The site on this HTH hxlR-type domain-containing protein poses a mixed chemical problem. Flexible, positively charged side chains lie among polar amides and rigid proline rings, and a nanobody must fit against them while making up for the water it displaces.

Target sequence: MFVSECYAENVIVLLSKKWSLTVLAHLHEKKVLRFNELIRNIGIISPKSLSQRLKELISMGIVAKQQYNEIPPRVEYSLTESGKDLTTIFKDLEAWGKKWGKKSRT

Starting nanobody: EVQLLESGGGLVQPGGSLRLSCAASGFDIEYFIMSWVRQAPGKGPEWVSGISGYDGSIMYADSVKGRFTISRDNSKNTLYLQMNSLRAEDTAVYYCARYDDYGDEDSRFYRGQGTLVTVSS

Predicted complex (target, then binder):
Amino acid sequence: MFVSECYAENVIVLLSKKWSLTVLAHLHEKKVLRFNELIRNIGIISPKSLSQRLKELISMGIVAKQQYNEIPPRVEYSLTESGKDLTTIFKDLEAWGKKWGKKSRT
Amino acid sequence: EVQLLESGGGLVQPGGSLRLSCAASGFDIEYFIMSWVRQAPGKGPEWVSGISGYDGSIMYADSVKGRFTISRDNSKNTLYLQMNSLRAEDTAVYYCARYDDYGDEDSRFYRGQGTLVTVSS
Repeated sequence: MFVSECYAENVIVLLSKKWSLTVLAHLHEKKVLRFNELIRNIGIISPKSLSQRLKELISMGIVAKQQYNEIPPRVEYSLTESGKDLTTIFKDLEAWGKKWGKKSRT
Repeated sequence: EVQLLESGGGLVQPGGSLRLSCAASGFDIEYFIMSWVRQAPGKGPEWVSGISGYDGSIMYADSVKGRFTISRDNSKNTLYLQMNSLRAEDTAVYYCARYDDYGDEDSRFYRGQGTLVTVSS
């Protein structure tokens, strides 16, 4: 594996950063969120940290940003097709948690 | 605590220029939607210009395009409005504002006490 190409290496590095998975999970659940909605929903993330994670997720093509020319301006975040495919792994993680979480709660 | 302190207002002749400043504390303006809003005597508030901390995009009301320039200095945590070619109708109290957009009734403006701009011959 690590003696050859790993197509997931860059995304694994990004997902290992604090808040990356949390941001993706909220966008997966709610579909479209504004910046302050993410702050409110996560509760303990700083605006600086959220801005950095969103910038990185957008750069990887996982999150899309849409700005609307309104007054005041409206900016929304959502998952791209690539991001939606990536979050399908949450189904397997949840299945794992249901199976092993009941056995490992001691 | 969130504080916004506007300055730079005054009396100026038509065609003149002023530069407004807004010193922010309690938050980093880099990560918020920041706006200038003005209120003329006897009128409701009018949005003038904004800069989004999320992507740096800038917007202007049609009434001020080409005459006003919004900018910020994140290292000084300060928002600016350069006002050129001033007209009598620009006379107002100018407020610096932070807008927290939640997409619902939790959305909020925070503003300072304002600075008066009077354009008169």

Every verdict on binding comes from a computed assessment of a modelled structure, with nothing measured. Numbering is sequential along each chain and follows no antibody scheme. Mutations are always in the binder, and each mutant is built from and compared with the template, the best design so far.

## Mutant 1

What does Asp101Tyr + Tyr102His do in CDR3?

Prediction: Computed affinity falls sharply, and the template stays. In the template, Asp101 forms a salt bridge with target Arg34, while Tyr102 lies against target Asn36 and Arg40. The mutant has no reliable binding geometry, so losing the charge pair is only a plausible cause.

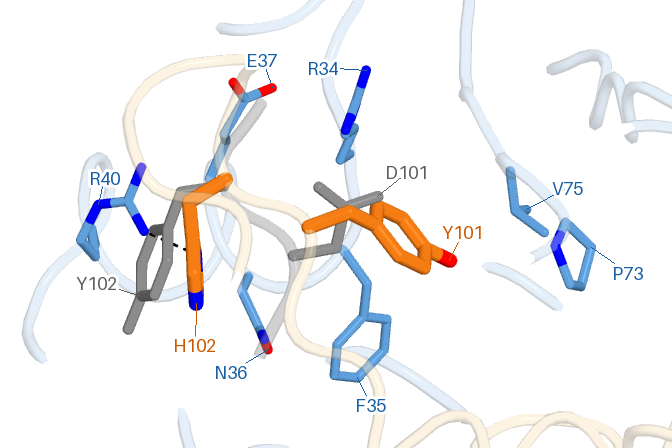
Asp101Tyr + Tyr102His near target Arg34, Asn36 and Arg40, with old side chains gray, new ones orange and target residues blue. Dashes in these pictures mark polar contacts in a single prediction; some don't hold up in repeat predictions, and the text doesn't count them.

## Mutant 2

How does Ile33Val + Gly103Ala, in CDR1 and CDR3, fare?

Prediction: It is expected to be strongly deleterious. Ile33 only grazes target Pro73, and Gly103 target Arg34, so contacts do not explain why the mutant cannot be placed confidently. Loop shape may depend on isoleucine's bulk or glycine's flexibility.

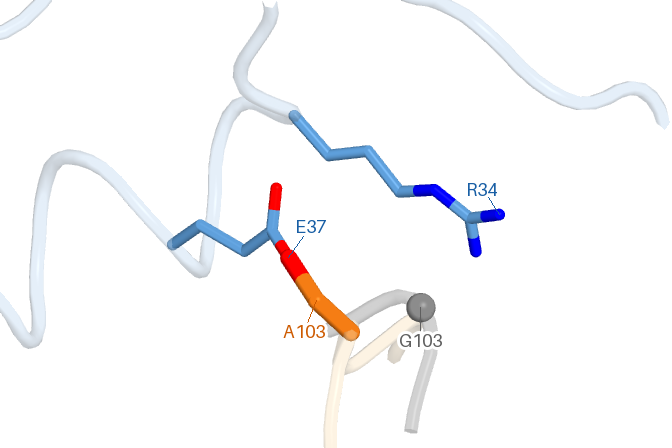
Gly103Ala beside target Arg34 and Glu37.

## Mutant 3

What follows from Phe32Tyr + Ser52Ile + Ser57Asp, across CDR1 and CDR2?

Prediction: Modelled affinity rises, and this becomes the template. Ser52 hardly reaches target Val75, whereas Ile52 rests against target Gln67, Pro73 and Val75, probably filling spare room. Position 57 trades a hydrogen bond to target Gln67 for a salt bridge with target Lys65. Position 32 eases away from target Pro47, and binder Tyr54 gains a backbone hydrogen bond to target Ser51. No single mutation can take the credit.

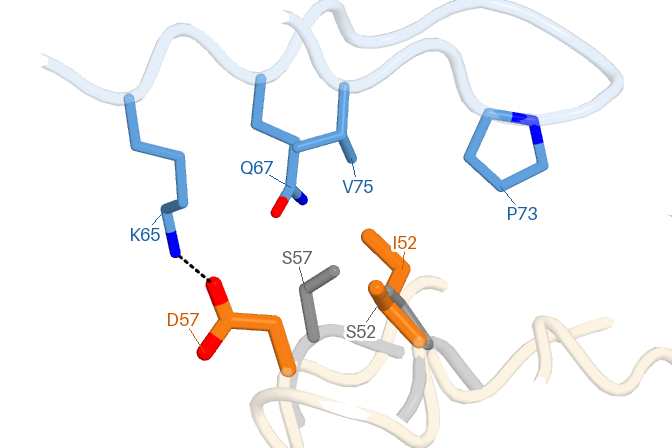
Ser52Ile + Ser57Asp with target Lys65, Gln67, Pro73 and Val75.

## Mutant 4

What is the effect of Tyr31Arg + Asp101Leu, in CDR1 and CDR3?

Prediction: Computed affinity drops steeply, and no dependable pose emerges. Tyr31 normally covers target Pro47 and Lys48, where arginine may meet charge repulsion. Leucine resembles aspartate in shape but cannot keep the salt bridge to target Arg34.

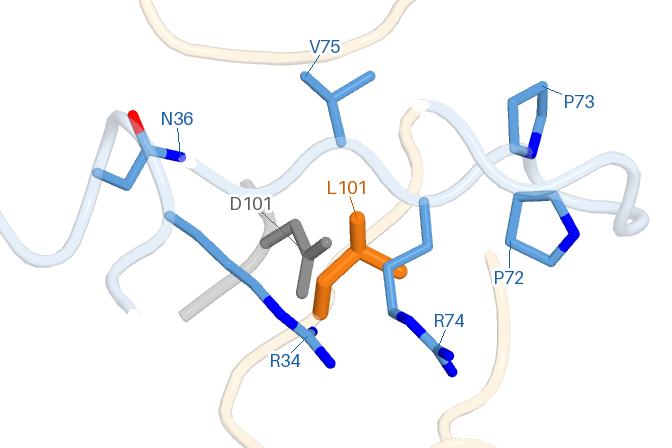
Asp101Leu near target Arg34, Asn36 and Pro73.

## Mutant 5

How does CDR2 respond to Tyr54Asn + Asp57Ser?

Prediction: The pair is predicted to be beneficial and is carried forward. Tyr54's packing against target Phe35 and backbone hydrogen bond to target Ser51 give way to light contacts with target Ser51, Lys55, Lys65 and Tyr77. Position 57 loses its salt bridge to target Lys65, while binder Asp100 now meets target Asn36. With so much lost, the contacts explain the gain poorly, though a less crowded CDR2 may seat better.

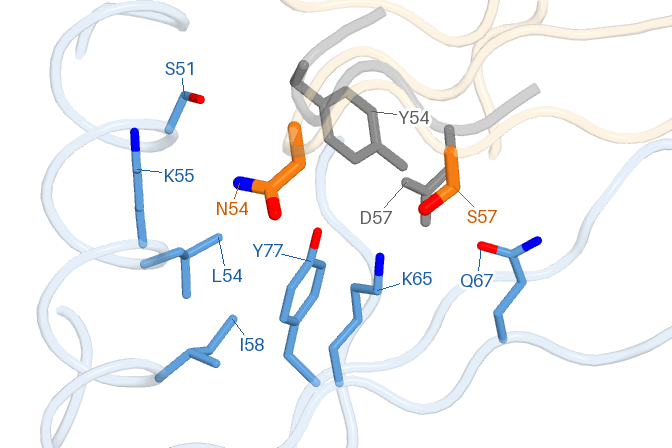
Tyr54Asn + Asp57Ser among target Ser51, Lys55, Lys65, Gln67 and Tyr77.

## Mutant 6

Where does Tyr31Lys + Asn54Trp lead?

Prediction: Modelled affinity falls. Trp54 makes fuller contact than asparagine, lying against target Phe35 and Ser51 with hydrogen bonds to target Ser51 and Tyr77. However, Lys31 only brushes the target where tyrosine covers its Pro47, Lys48 and Ser51. Binder Trp47 and Asp100 also lose packing, although Ser57 and Met59 gain contacts. The losses apparently outweigh the gains.

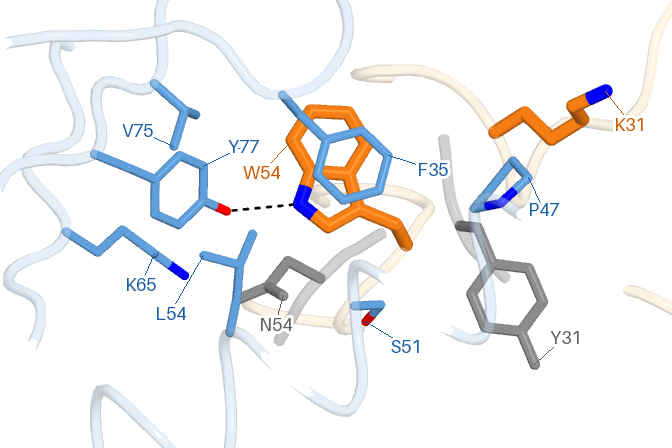
Tyr31Lys + Asn54Trp with target Phe35, Pro47, Ser51 and Tyr77.

## Mutant 7

What comes of the CDR3 ring swaps Tyr102His + Phe109Tyr?

Prediction: They are expected to be deleterious. His102 keeps tyrosine's contacts with target Asn36 and Arg40 but loses target Glu37, and either ring at 109 rests on target Pro72. The smaller histidine may cover too little, or the new hydroxyl at 109 may be costly to bury.

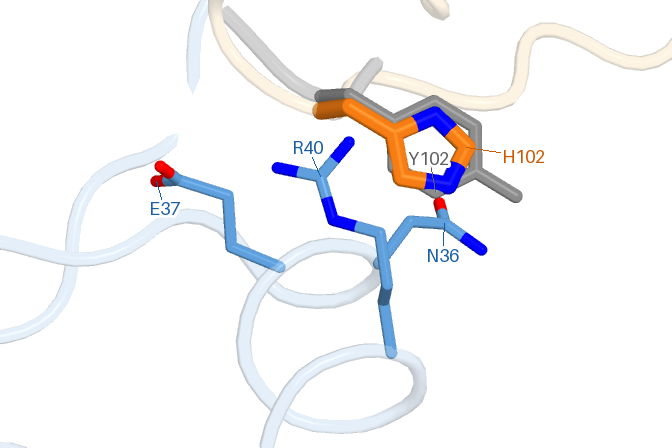
Tyr102His beside target Asn36, Glu37 and Arg40.

## Mutant 8

How does Asn54Tyr + Tyr99Leu, in CDR2 and CDR3, compare with the template?

Prediction: Computed affinity declines. Tyr54 replaces light contacts with packing against target Phe35 and Tyr77 and a backbone hydrogen bond to target Ser51. Leu99, like tyrosine, meets target Pro72. Yet binder Ile33, Asp100 and Phe109 lose their packing on target Pro73, Asn36 and Pro72 respectively, suggesting a wider shift in fit.

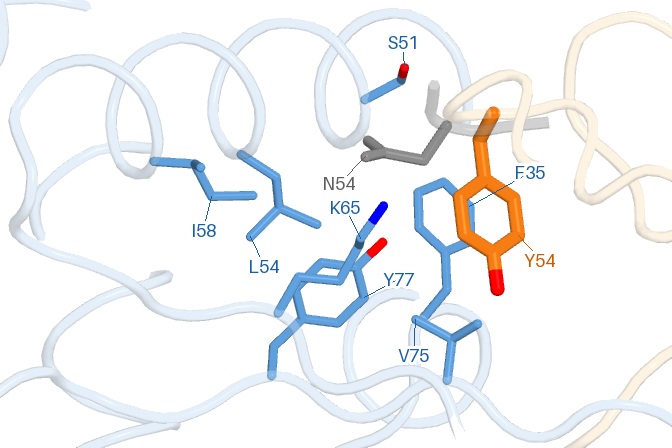
Asn54Tyr near target Phe35, Ser51 and Tyr77.

## Mutant 9

What happens with Asp55Glu + Met59Glu + Phe109Asn, in CDR2 and CDR3?

Prediction: The set is predicted to be strongly deleterious. Glu55 keeps the charge but loses the salt bridge to target Lys65, so length seems to matter. Glu59 gives up methionine's packing against target Pro73, as does binder Ile33, and Asn109 leaves target Pro72. Polar side chains probably suit these nonpolar rings poorly.

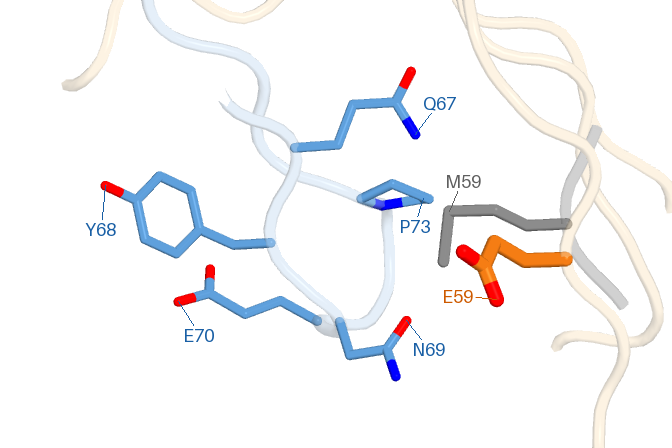
Met59Glu beside target Gln67, Asn69 and Pro73.

## Mutant 10

What does Ile52Thr + Tyr99Arg + Asp100Glu bring?

Prediction: Modelled affinity falls a long way, and the binding geometry is uncertain. In the template, Ile52 and Tyr99 cover target Pro73 and Pro72, and Asp100 meets target Asn36. Threonine offers less nonpolar surface and arginine brings positive charge toward a basic site, so either may contribute.

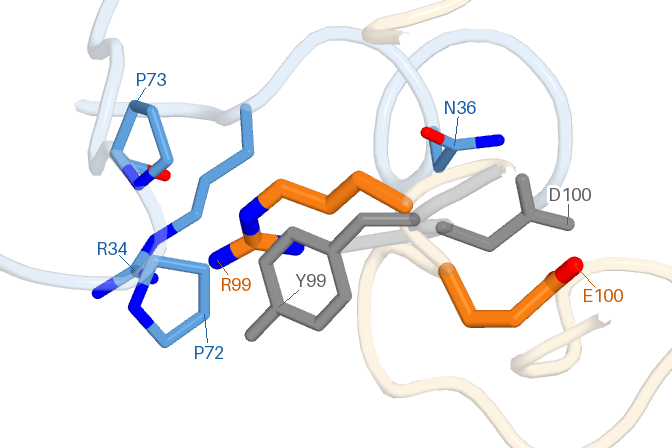
Tyr99Arg + Asp100Glu laid onto the template's pose, near target Arg34, Asn36, Pro72 and Pro73.

## Mutant 11

How does Asp55Gln + Asp101Val turn out?

Prediction: A large fall in affinity is computed. The aspartates pair with target Lys65 and Arg34 respectively, and Asp101 also has a backbone hydrogen bond to target Asn36. Neutral replacements cannot form salt bridges, a likely cost, though there is no trustworthy pose to inspect.

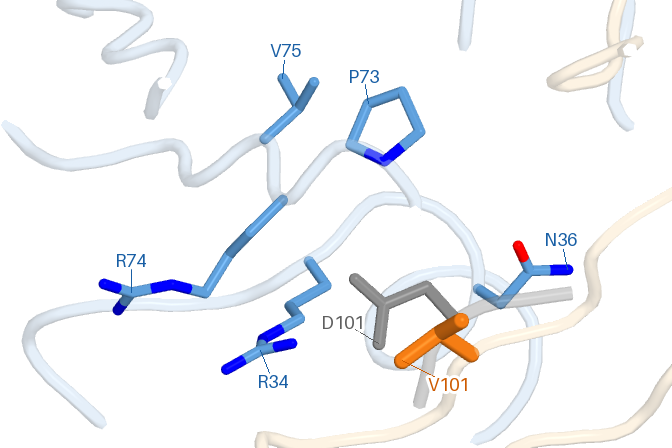
Asp101Val superimposed on the template's pose, beside target Arg34 and Asn36.

## Mutant 12

What results from Asp100His + Tyr102Phe in CDR3?

Prediction: The pair is expected to be highly deleterious, and no convincing complex forms in the model. Both original residues touch target Asn36, and Tyr102 extends to target Glu37 and Arg40. Removing a carboxylate and a hydroxyl may leave this polar patch poorly matched.

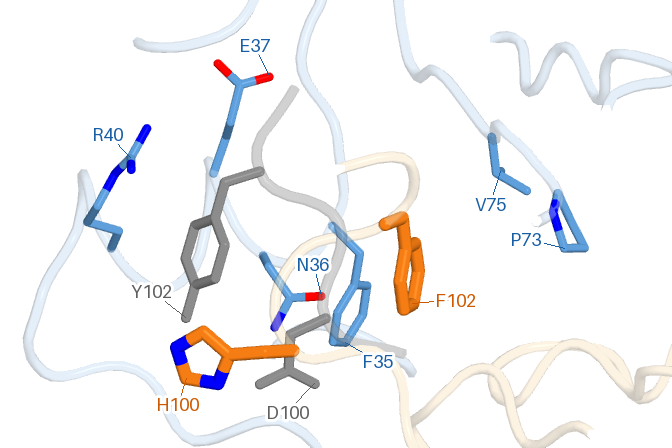
Asp100His + Tyr102Phe placed on the template's pose, with target Asn36, Glu37 and Arg40.

## Mutant 13

What difference does Tyr32Phe + Asn54Ser make?

Prediction: Computed affinity rises, and both mutations enter the template. Ser54 forms a hydrogen bond to target Ser51, which asparagine only skims. Phe32 lies on target Pro47 as tyrosine does, and binder Ile52 loses its packing against target Val75. A compact, well-placed hydroxyl at 54 could explain the gain, but Phe32 may share in it.

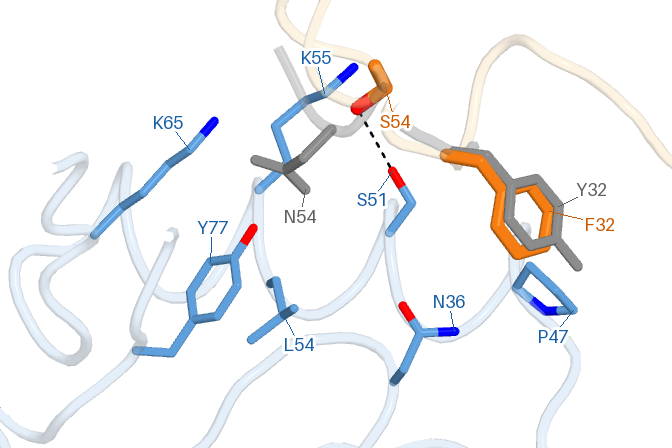
Tyr32Phe + Asn54Ser near target Pro47, Ser51 and Lys55.

## Mutant 14

How does Tyr31Gly + Asp101Tyr perform?

Prediction: Modelled affinity plunges, leaving no reliable pose. Glycine has no side chain to replace the ring over target Pro47, Lys48 and Ser51, and Tyr101 offers target Arg34 no negative charge. Two separate anchors are probably removed at once.

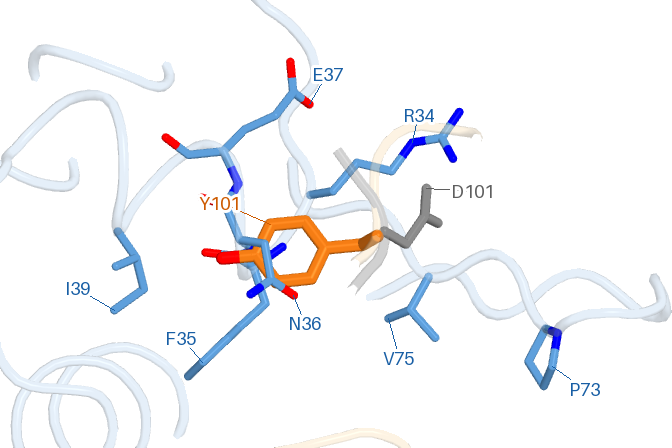
Asp101Tyr overlaid on the template's pose, near target Arg34, Phe35 and Asn36.

## Mutant 15

What is the outcome of Tyr31Asn + Ser54Thr?

Prediction: It is predicted to be strongly deleterious. Asn31 retains contact with target Pro47, Lys48 and Ser51 and adds a hydrogen bond to the last. Thr54 hydrogen-bonds to target Tyr77 instead of Ser51 and meets target Phe35. Binder Ile52, Asp55 and Met59 gain packing, while Tyr102 loses target Glu37. These contacts do not account for so large a drop.

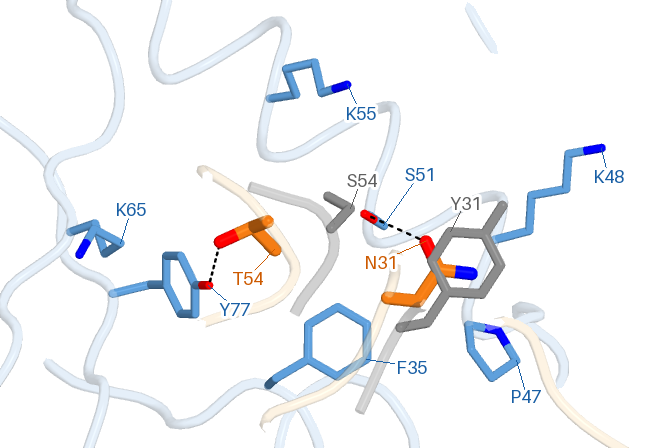
Tyr31Asn + Ser54Thr with target Phe35, Pro47, Ser51 and Tyr77.

## Mutant 16

How does the interface respond to Tyr31Leu + Asp104Asn?

Prediction: Computed affinity falls steeply. Leu31 keeps target Pro47 and Lys48 but misses target Ser51, which also loses its hydrogen bond to binder Ser54. In CDR3, Asn104 barely reaches target Arg40, where aspartate makes a salt bridge. Binder Ile52 regains target Val75, apparently too little compensation.

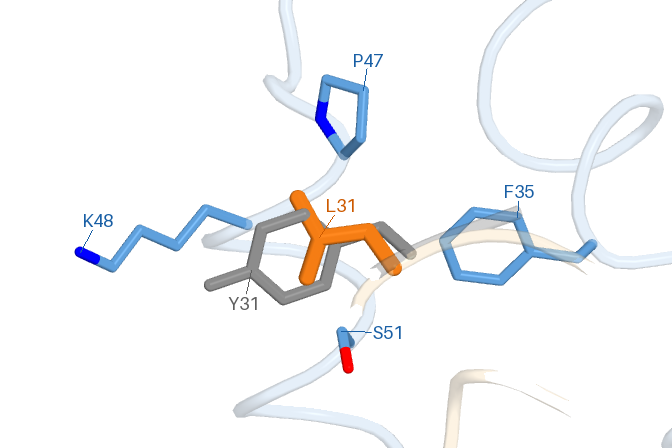
Tyr31Leu beside target Pro47, Lys48 and Ser51.

## Mutant 17

What follows from Ser54Gln + Asp101Leu?

Prediction: The pair is expected to be very deleterious, and its placement is unresolved. Glutamine may be too long to reproduce serine's hydrogen bond to target Ser51, and leucine cannot pair with the charge of target Arg34.

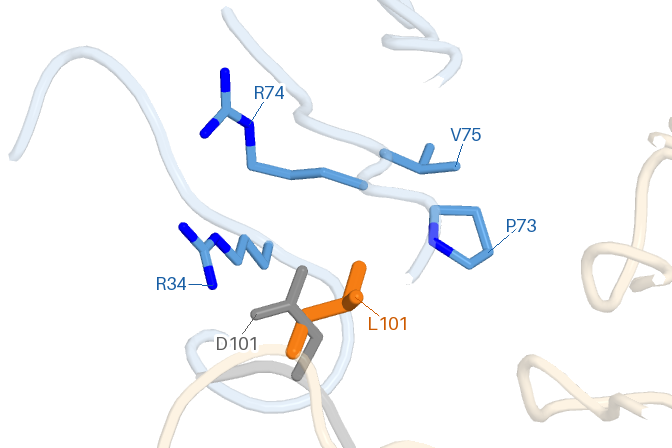
Asp101Leu near target Arg34, Pro73 and Val75.

## Mutant 18

What does Asp55Trp + Asp101Tyr do?

Prediction: Modelled affinity falls sharply, with no credible pose. Bulky neutral rings replace the carboxylates that pair with target Lys65 and Arg34, so lost attraction and crowding are both plausible causes.

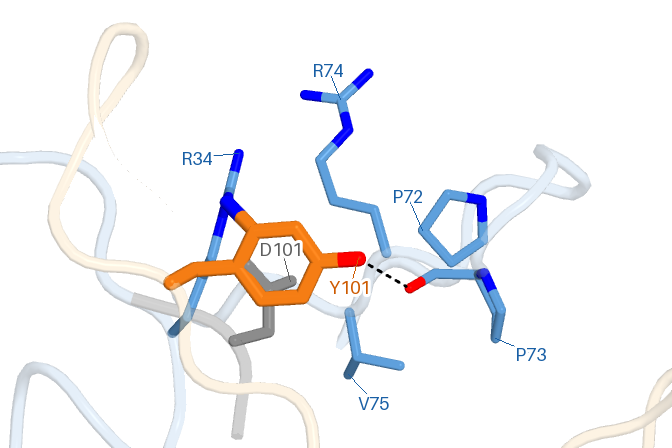
Asp101Tyr beside target Arg34, Pro72 and Pro73.

## What this target wants

The best design overall is mutant 13: EVQLLESGGGLVQPGGSLRLSCAASGFDIEYFIMSWVRQAPGKGPEWVSGIIGSDGSIMYADSVKGRFTISRDNSKNTLYLQMNSLRAEDTAVYYCARYDDYGDEDSRFYRGQGTLVTVSS

It differs from the start by Ser52Ile + Tyr54Ser, since positions 32 and 57 return to their original residues. Its predicted affinity is far higher than the start's, and its interface is modelled with confidence.

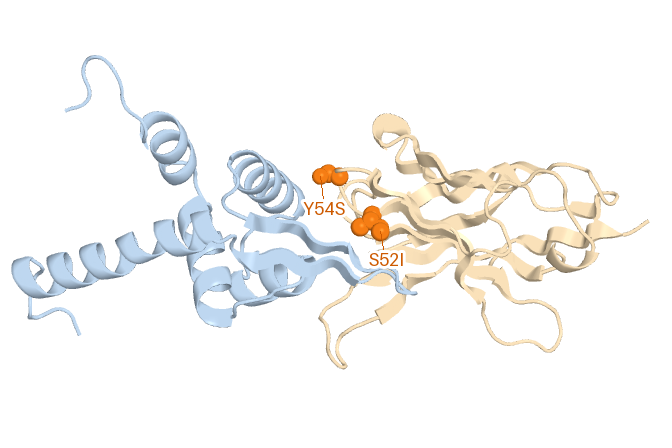
The whole final complex, with the target pale blue, the binder pale orange and side chains that differ from the start as orange spheres.

The predictions favor short acidic side chains opposite the target's positive charges: Asp55 for target Lys65, Asp101 for target Arg34, and Asp104 and Asp106 for target Arg40. Every mutant lacking Asp101 fares far worse, although each carries a second mutation.

They also favor aromatic or nonpolar cover for the prolines: Tyr31 and Phe32 on target Pro47, Tyr99 and Phe109 on target Pro72, and Ile33, framework Trp47, Ile52 and Met59 around target Pro73. At the polar patches, they favor a small hydrogen-bonding serine at 54 facing target Ser51, with Asp100 and Tyr102 against target Asn36.

The changes to avoid, judging from combined mutations, are neutralizing the aspartates, replacing Tyr31 or Tyr102, enlarging position 54, and putting charged or small polar groups against the prolines. Extra contacts at one position do not ensure higher predicted affinity, so each mutation is best judged across the whole interface.